Side-chain preferences of a minibinder against a polymerase beta nucleotidyltransferase domain-containing protein

Target sequence: MSLPDKNRFGLTARDMQTLREIFDQYPEVKTVVVFGSRAKGTFAAGSDIDLAIMDRLKSEDVIRRIKSALDDSTLPYFVDLVGYHFLQDAAFKEHIDRVGVDLFCRGN

Starting binder sequence: PSVEERLRAAALERDPRRSAAMLRRIYREHPEQLAGFFASFGVPDLTAEILGEFFENKGPEAGARMADKLRRMYLRVLAQ

This is the structural model for those sequences.
Amino acid sequence: MSLPDKNRFGLTARDMQTLREIFDQYPEVKTVVVFGSRAKGTFAAGSDIDLAIMDRLKSEDVIRRIKSALDDSTLPYFVDLVGYHFLQDAAFKEHIDRVGVDLFCRGN
Amino acid sequence: PSVEERLRAAALERDPRRSAAMLRRIYREHPEQLAGFFASFGVPDLTAEILGEFFENKGPEAGARMADKLRRMYLRVLAQ
């Protein structure tokens, strides 16, 4: 019996399935990128999962609902979820543009 | 008392700071058993290493947040 393999973000297939199941409940969310330490490969065992929704959303309500679902899930990490187009800090947006790696991209 | 009995007591503790302190003490004394308990009902990726990061390295606020998450996970199992 082998230990579960982890992807480049340090997440197992079970972790990825949990994330996918939650995001799939929100069809307006099509592109989610990882940024921060897990995108750069510098994460520690308990590092947060830093995610940005790249879609233009009508409001931040979807972000709040997804945050609540992630917090209530069995995912053993905290998720820092932001909406890219709601960010006002240009340096933060540029950071996401530079280091962001697709977690999910549902073009269909 | 067993790790499970101590976890139940921590989860039912009404004062969040006392509950967090109880969970931190379980981790400190039995890190592998605490992680193994949660793995047994569907959180296999919650390892003693991850618990250690939250309880030892990220400071008291992060430890309290993880303790609360563990409490909520356990309470959901009891409600089923």

The target is a polymerase beta nucleotidyltransferase domain-containing protein. The site runs from the target's helical Asp71 and Asp72, through its Ser73–Tyr77 loop, to Phe78 on a strand, and also takes in target Thr12, Arg14, Ala45 and Gly46. Below, residues belong to the 80-residue binder unless marked as the target's.

In the starting design, the loop from Gly42 to Leu46 meets target Thr12, Arg14, Thr74 and Pro76. Helix 4 lies against target Ala45, Gly46, Tyr77 and Phe78, while helix 5 covers target Thr74 and Phe78 and brings basic side chains to target Asp71 and Asp72.

All structures are computed models of the complex, and all binding outcomes are predictions rather than measurements. Each variant is made from and compared with the parent, the best design up to that point.

(1) The Leu46→Phe variant shows improved predicted binding. Leucine at this loop position rests on target Pro76, whereas phenylalanine reaches target Thr74 as well. Aromatic rings pack well against proline, and the larger side chain probably covers the target loop more fully. The mutation is carried forward.

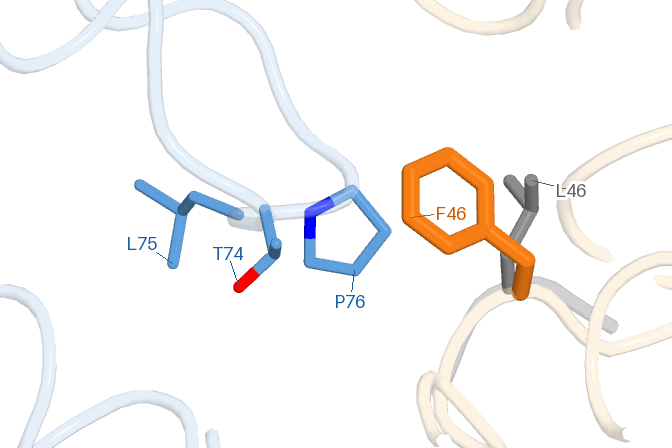
Leu46→Phe beside target Thr74, Leu75 and Pro76, with the old side chain gray, the new one orange and target residues blue. Only one of the repeated predictions is pictured each time, with dashes for its possible hydrogen bonds; some don't hold up in repeat predictions, and the text doesn't count them.

(2) The binding prediction for Phe46→Met/Phe54→Gln/Lys58→Trp/Arg65→Leu is a large loss. In the parent, Phe46 covers target Thr74 and Pro76, Phe54 and Arg65 contact target Phe78, Arg65 pairs with target Asp71, and Lys58 hydrogen-bonds to the backbone of target Gly46. The variant cannot be placed reliably on the target. Removing both aromatic packing and polar links may be responsible, but no single mutation can be blamed.

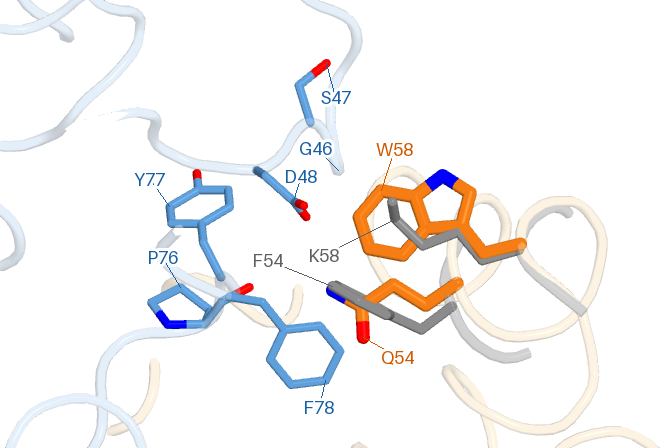
Lys58→Trp and Phe54→Gln, overlaid on the parent's pose, near target Gly46, Tyr77 and Phe78.

(3) Arg72→Lys leaves predicted binding about the same. The arginine, on helix 5, forms a salt bridge with target Asp72, while lysine keeps the charge but finds no lasting partner. That bridge therefore seems to contribute little, at least while a positive charge remains nearby. The parent keeps arginine.

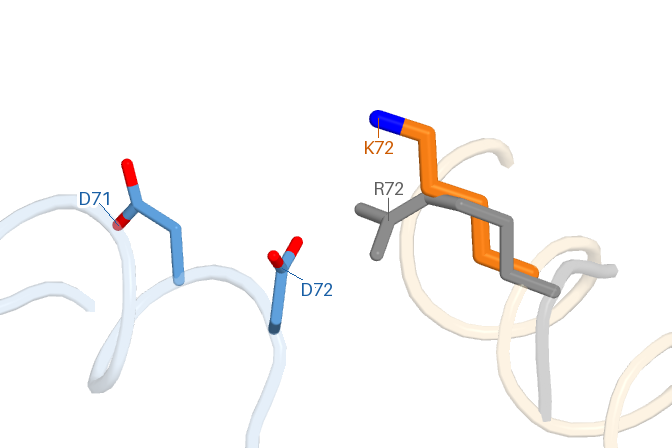
Arg72→Lys opposite target Asp71 and Asp72.

(4) The Lys69→Leu variant shows greatly reduced predicted binding. From helix 5, lysine donates hydrogen bonds to the backbone of target Asp71, Ser73 and Leu75, where a helix gives way to a loop. Exposed carbonyl oxygens suit an ammonium group, and leucine has nothing to offer them, which probably explains why the variant has no well-defined pose.

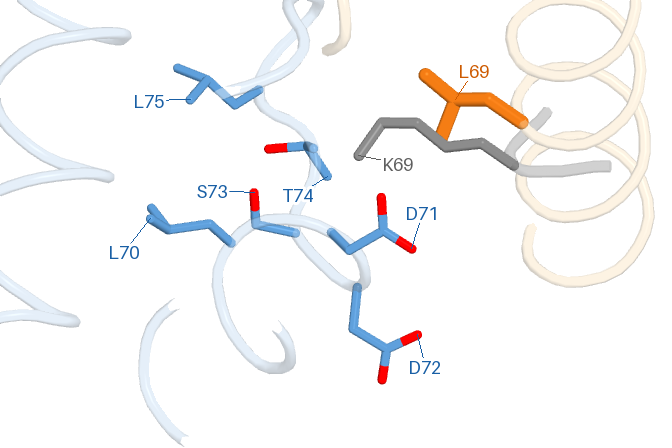
Lys69→Leu, overlaid on the parent's pose, near target Asp71, Ser73 and Leu75.

(5) For Glu49→Asp/Lys58→Tyr/Ala62→Leu/Arg72→Met, the prediction is a large loss of binding. The parent's Glu49 lies on target Ala45, Lys58 bonds to target Gly46, Ala62 grazes target Phe78, and Arg72 pairs with target Asp72. Shortening residue 49 or crowding the target ring from position 62 could be costly, but the modelled complex is too uncertain to show the new contacts.

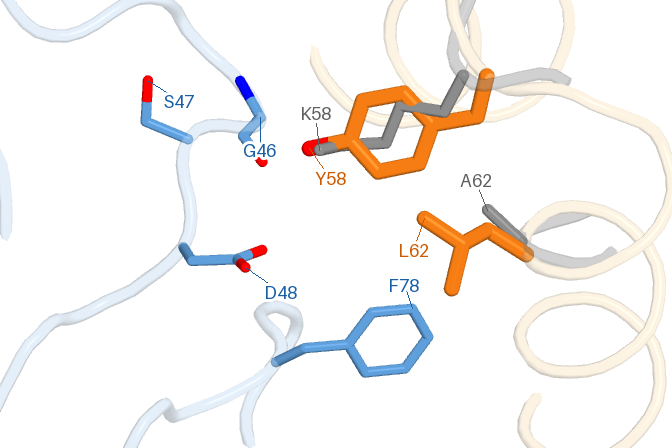
Lys58→Tyr and Ala62→Leu, overlaid on the parent's pose, near target Gly46, Ser47, Asp48 and Phe78.

(6) Glu53→Leu/Lys58→Asn/Ala62→Trp/Met66→Val makes predicted binding much weaker. In the parent, Lys58 and, marginally, Glu53 meet target Gly46, while Met66 and, marginally, Ala62 meet target Phe78. The variant has no dependable pose. A bulky tryptophan and a short valine may misshape the surface that receives the target ring, although their effects cannot be separated from the rest.

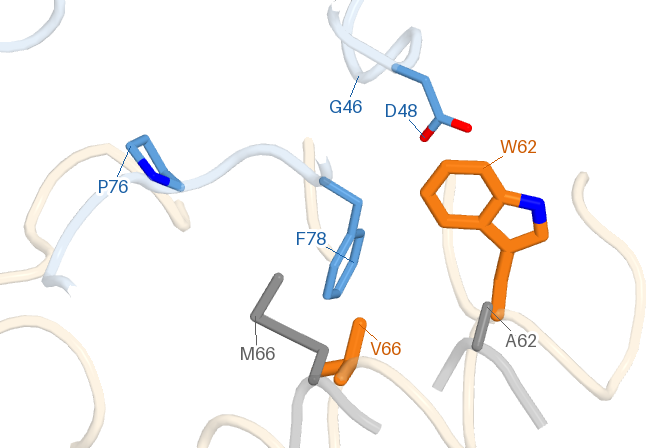
Ala62→Trp and Met66→Val with target Gly46, Asp48, Pro76 and Phe78.

(7) The Phe46→Gln variant shows reduced predicted binding. A polar amide replaces the ring that covers target Thr74 and Pro76, and the binder's placement becomes uncertain. This part of the target appears to prefer a nonpolar partner.

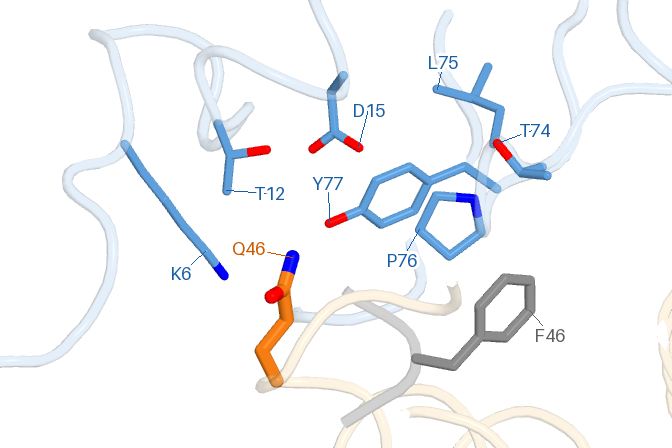
Phe46→Gln, overlaid on the parent's pose, near target Thr74, Pro76 and Tyr77.

(8) The binding prediction for Val43→Leu is a gain. Both loop residues contact target Thr74, but the longer leucine may fit its methyl group better, and Met73 now touches the same threonine. The gain comes despite the loss of hydrogen bonds from Asp45 to target Thr12 and from Lys69 to the backbone of target Asp71. This variant becomes the parent.

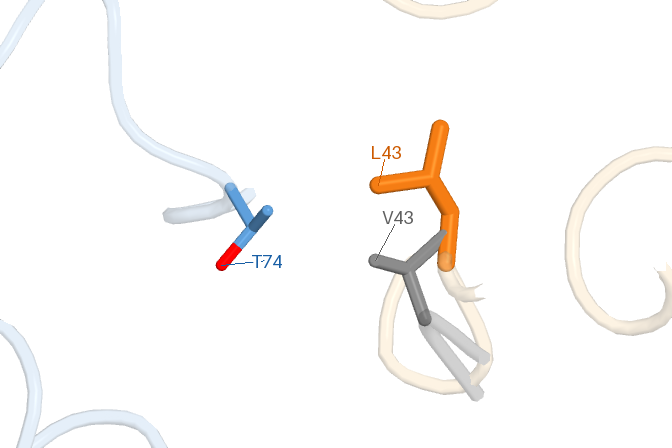
Val43→Leu beside target Thr74.

(9) Glu49→Tyr makes predicted binding much weaker. Glutamate on helix 4 lies against target Ala45, whereas with tyrosine no reliable arrangement emerges. The ring may be too bulky or the negative charge may matter; the parent's contact alone does not explain so large an effect.

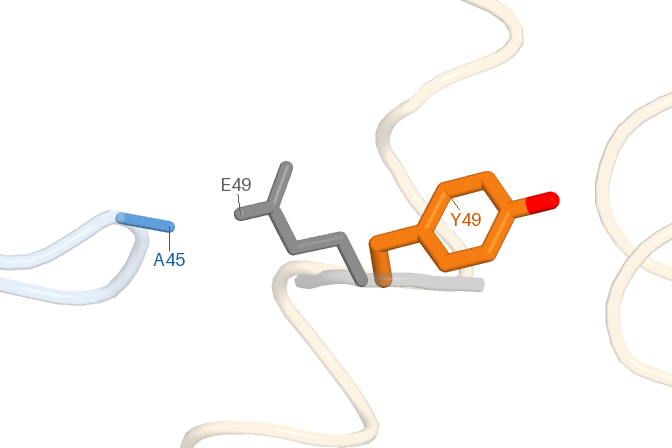
Glu49→Tyr beside target Ala45.

(10) The Lys69→Thr variant shows sharply reduced predicted binding. Lysine bonds to the backbone of target Ser73 and Leu75. With threonine the binder sits differently, and residue 69 instead bonds to the backbone of target Pro76 and touches target Pro76 and Tyr77. Taken with the leucine variant, this suggests a need for lysine's reach and charge, which a short polar side chain cannot supply.

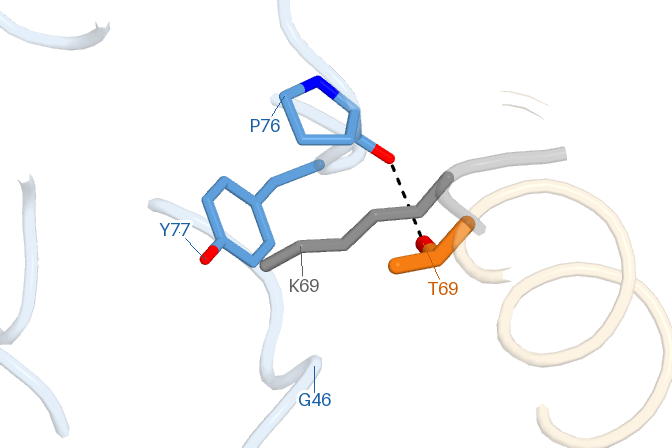
Lys69→Thr, with the parent overlaid on the new pose, near target Gly46, Pro76 and Tyr77.

(11) For Met73→Leu, the prediction is a gain in binding. This helix 5 position contacts target Thr74 before and after, so the contacts do not account for the difference. Leucine is less flexible and may lose less freedom on packing. The mutation is kept.

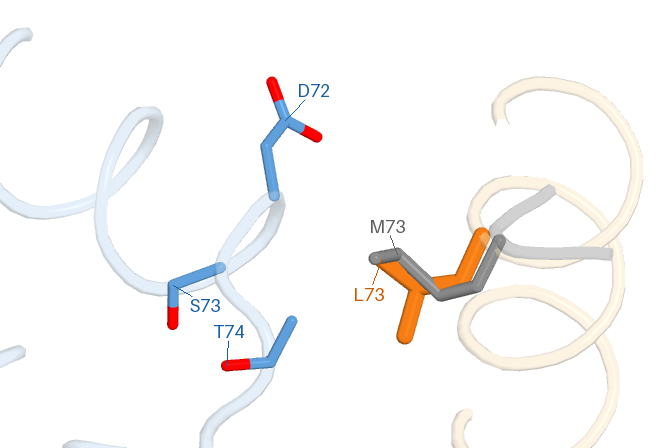
Met73→Leu with target Asp72, Ser73 and Thr74.

(12) Phe54→Val makes predicted binding far weaker. Phenylalanine on helix 4 meets the ring of target Phe78, whereas valine only brushes target Gly46. Lost aromatic packing is the likely cause. A new backbone hydrogen bond from Gly42 to target Arg14 and a salt bridge from Arg76 to target Asp72 do not compensate.

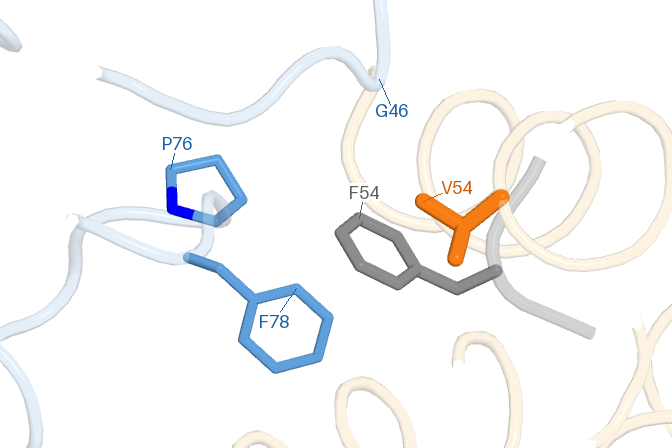
Phe54→Val with target Gly46, Pro76 and Phe78.

(13) The Ile50→Phe/Ala62→Val/Arg72→Asn/Arg76→Tyr variant shows greatly reduced predicted binding. Residue 50 still lies on target Pro76 and Tyr77, and residue 62 still grazes target Phe78, but positions 72 and 76 both let go of target Asp72. Asp45, Phe46 and Glu49 also lose contact with target Arg14, Thr74 and Ala45, respectively, although Gly42, Arg65 and Lys69 gain polar contacts. Removing both arginines beside an acidic patch may contribute, but this variant does not isolate that effect.

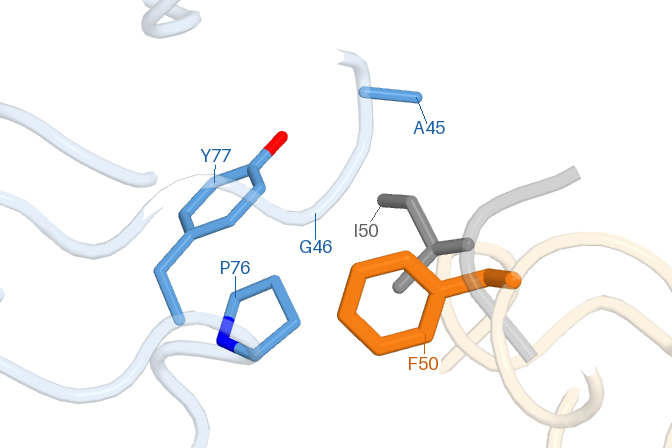
Ile50→Phe with target Ala45, Gly46, Pro76 and Tyr77.

(14) The binding prediction for Phe46→Leu is a large loss. Without the ring over target Thr74 and Pro76, the binder has no clear placement. The direction agrees with variant 1, but leucine does reach target Pro76 in the starting design, so its cost may depend on the Leu43 and Leu73 now present.

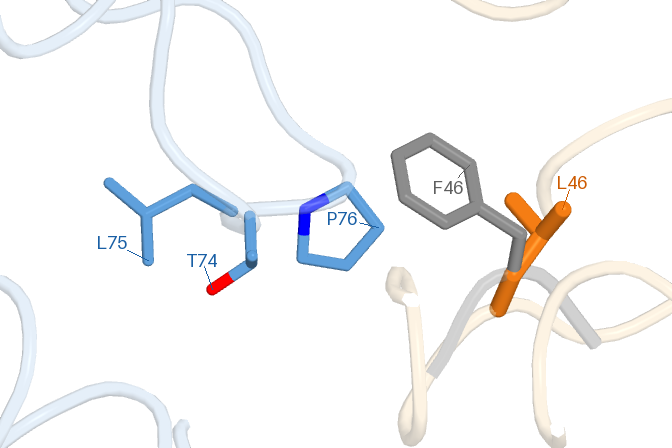
Phe46→Leu beside target Thr74, Leu75 and Pro76.

(15) Met66→Val makes predicted binding much weaker. Methionine extends from helix 5 to target Phe78, which valine scarcely reaches. Phe46 also leaves target Thr74, and Lys58 replaces Glu53 against target Gly46. Valine is probably too short here, and its β-branching is also less suited to a helix.

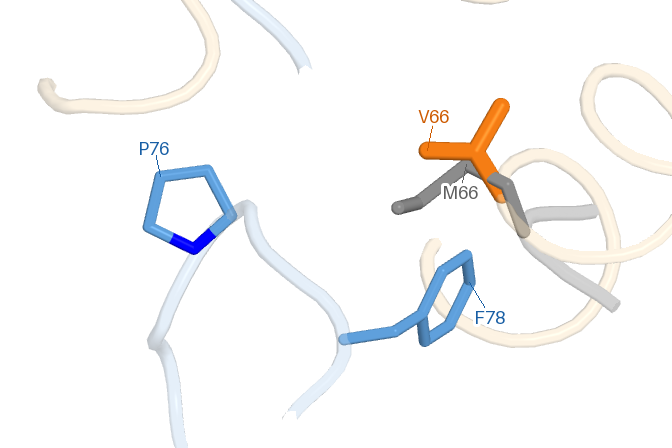
Met66→Val with target Pro76 and Phe78.

(16) The Leu7→Ile/Phe41→Ile/Asp45→Gly/Glu53→Ala variant shows improved predicted binding. Positions 7 and 41, on helices 1 and 3, make no persistent target contact in either form. Glycine at loop position 45 gives up a salt bridge with target Arg14 and most of the contact with target Pro76, but removes a negative charge near target Asp15. Residue 53 shifts from target Gly46 to target Ala45, and Pro44 settles on target Arg14, while Phe46 and Ile50 leave target Thr74 and Pro76, respectively. Relief of charge repulsion is a plausible reason, though no mutation can be credited alone. All four are kept.

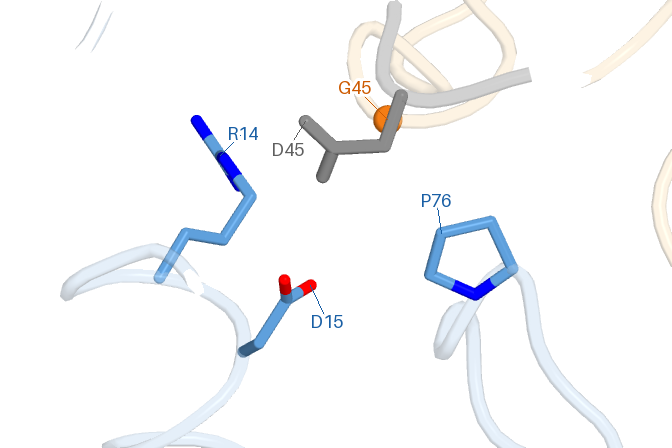
Asp45→Gly with target Arg14, Asp15 and Pro76.

Variant 16 is the best design overall, differing from the start by Leu7→Ile/Phe41→Ile/Val43→Leu/Asp45→Gly/Leu46→Phe/Glu53→Ala/Met73→Leu. Its interface is modelled with confidence, and its predicted binding is far better than that of the starting design.

Final binder sequence: PSVEERIRAAALERDPRRSAAMLRRIYREHPEQLAGFFASIGLPGFTAEILGAFFENKGPEAGARMADKLRRLYLRVLAQ

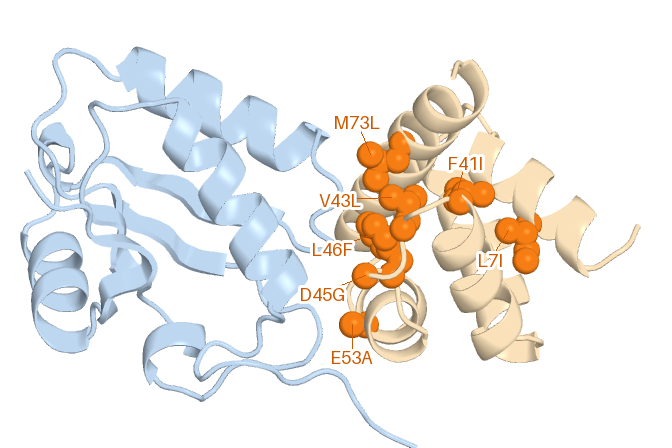
The final complex, with the target pale blue, the binder pale orange and side chains that differ from the start as orange spheres.

The predictions favor a binder that covers the target's Thr74–Phe78 segment with nonpolar side chains and bonds to the adjoining backbone. Target Phe78 is best served by an aromatic ring at position 54 and a long methionine at 66, target Pro76 by phenylalanine at 46, and target Thr74 by leucines at 43 and 73. Lys69 appears to be the main polar anchor, through the backbone of target Ser73 and Leu75. Glutamate is favored at 49, where in the final model it also forms a salt bridge with target Lys6.

Position 72 tolerates lysine, and small uncharged residues at 45 and 53 are favored as part of a combination. The predictions argue against valine at 54 or 66, leucine or glutamine at 46, tyrosine at 49, and a shorter, uncharged side chain at 69.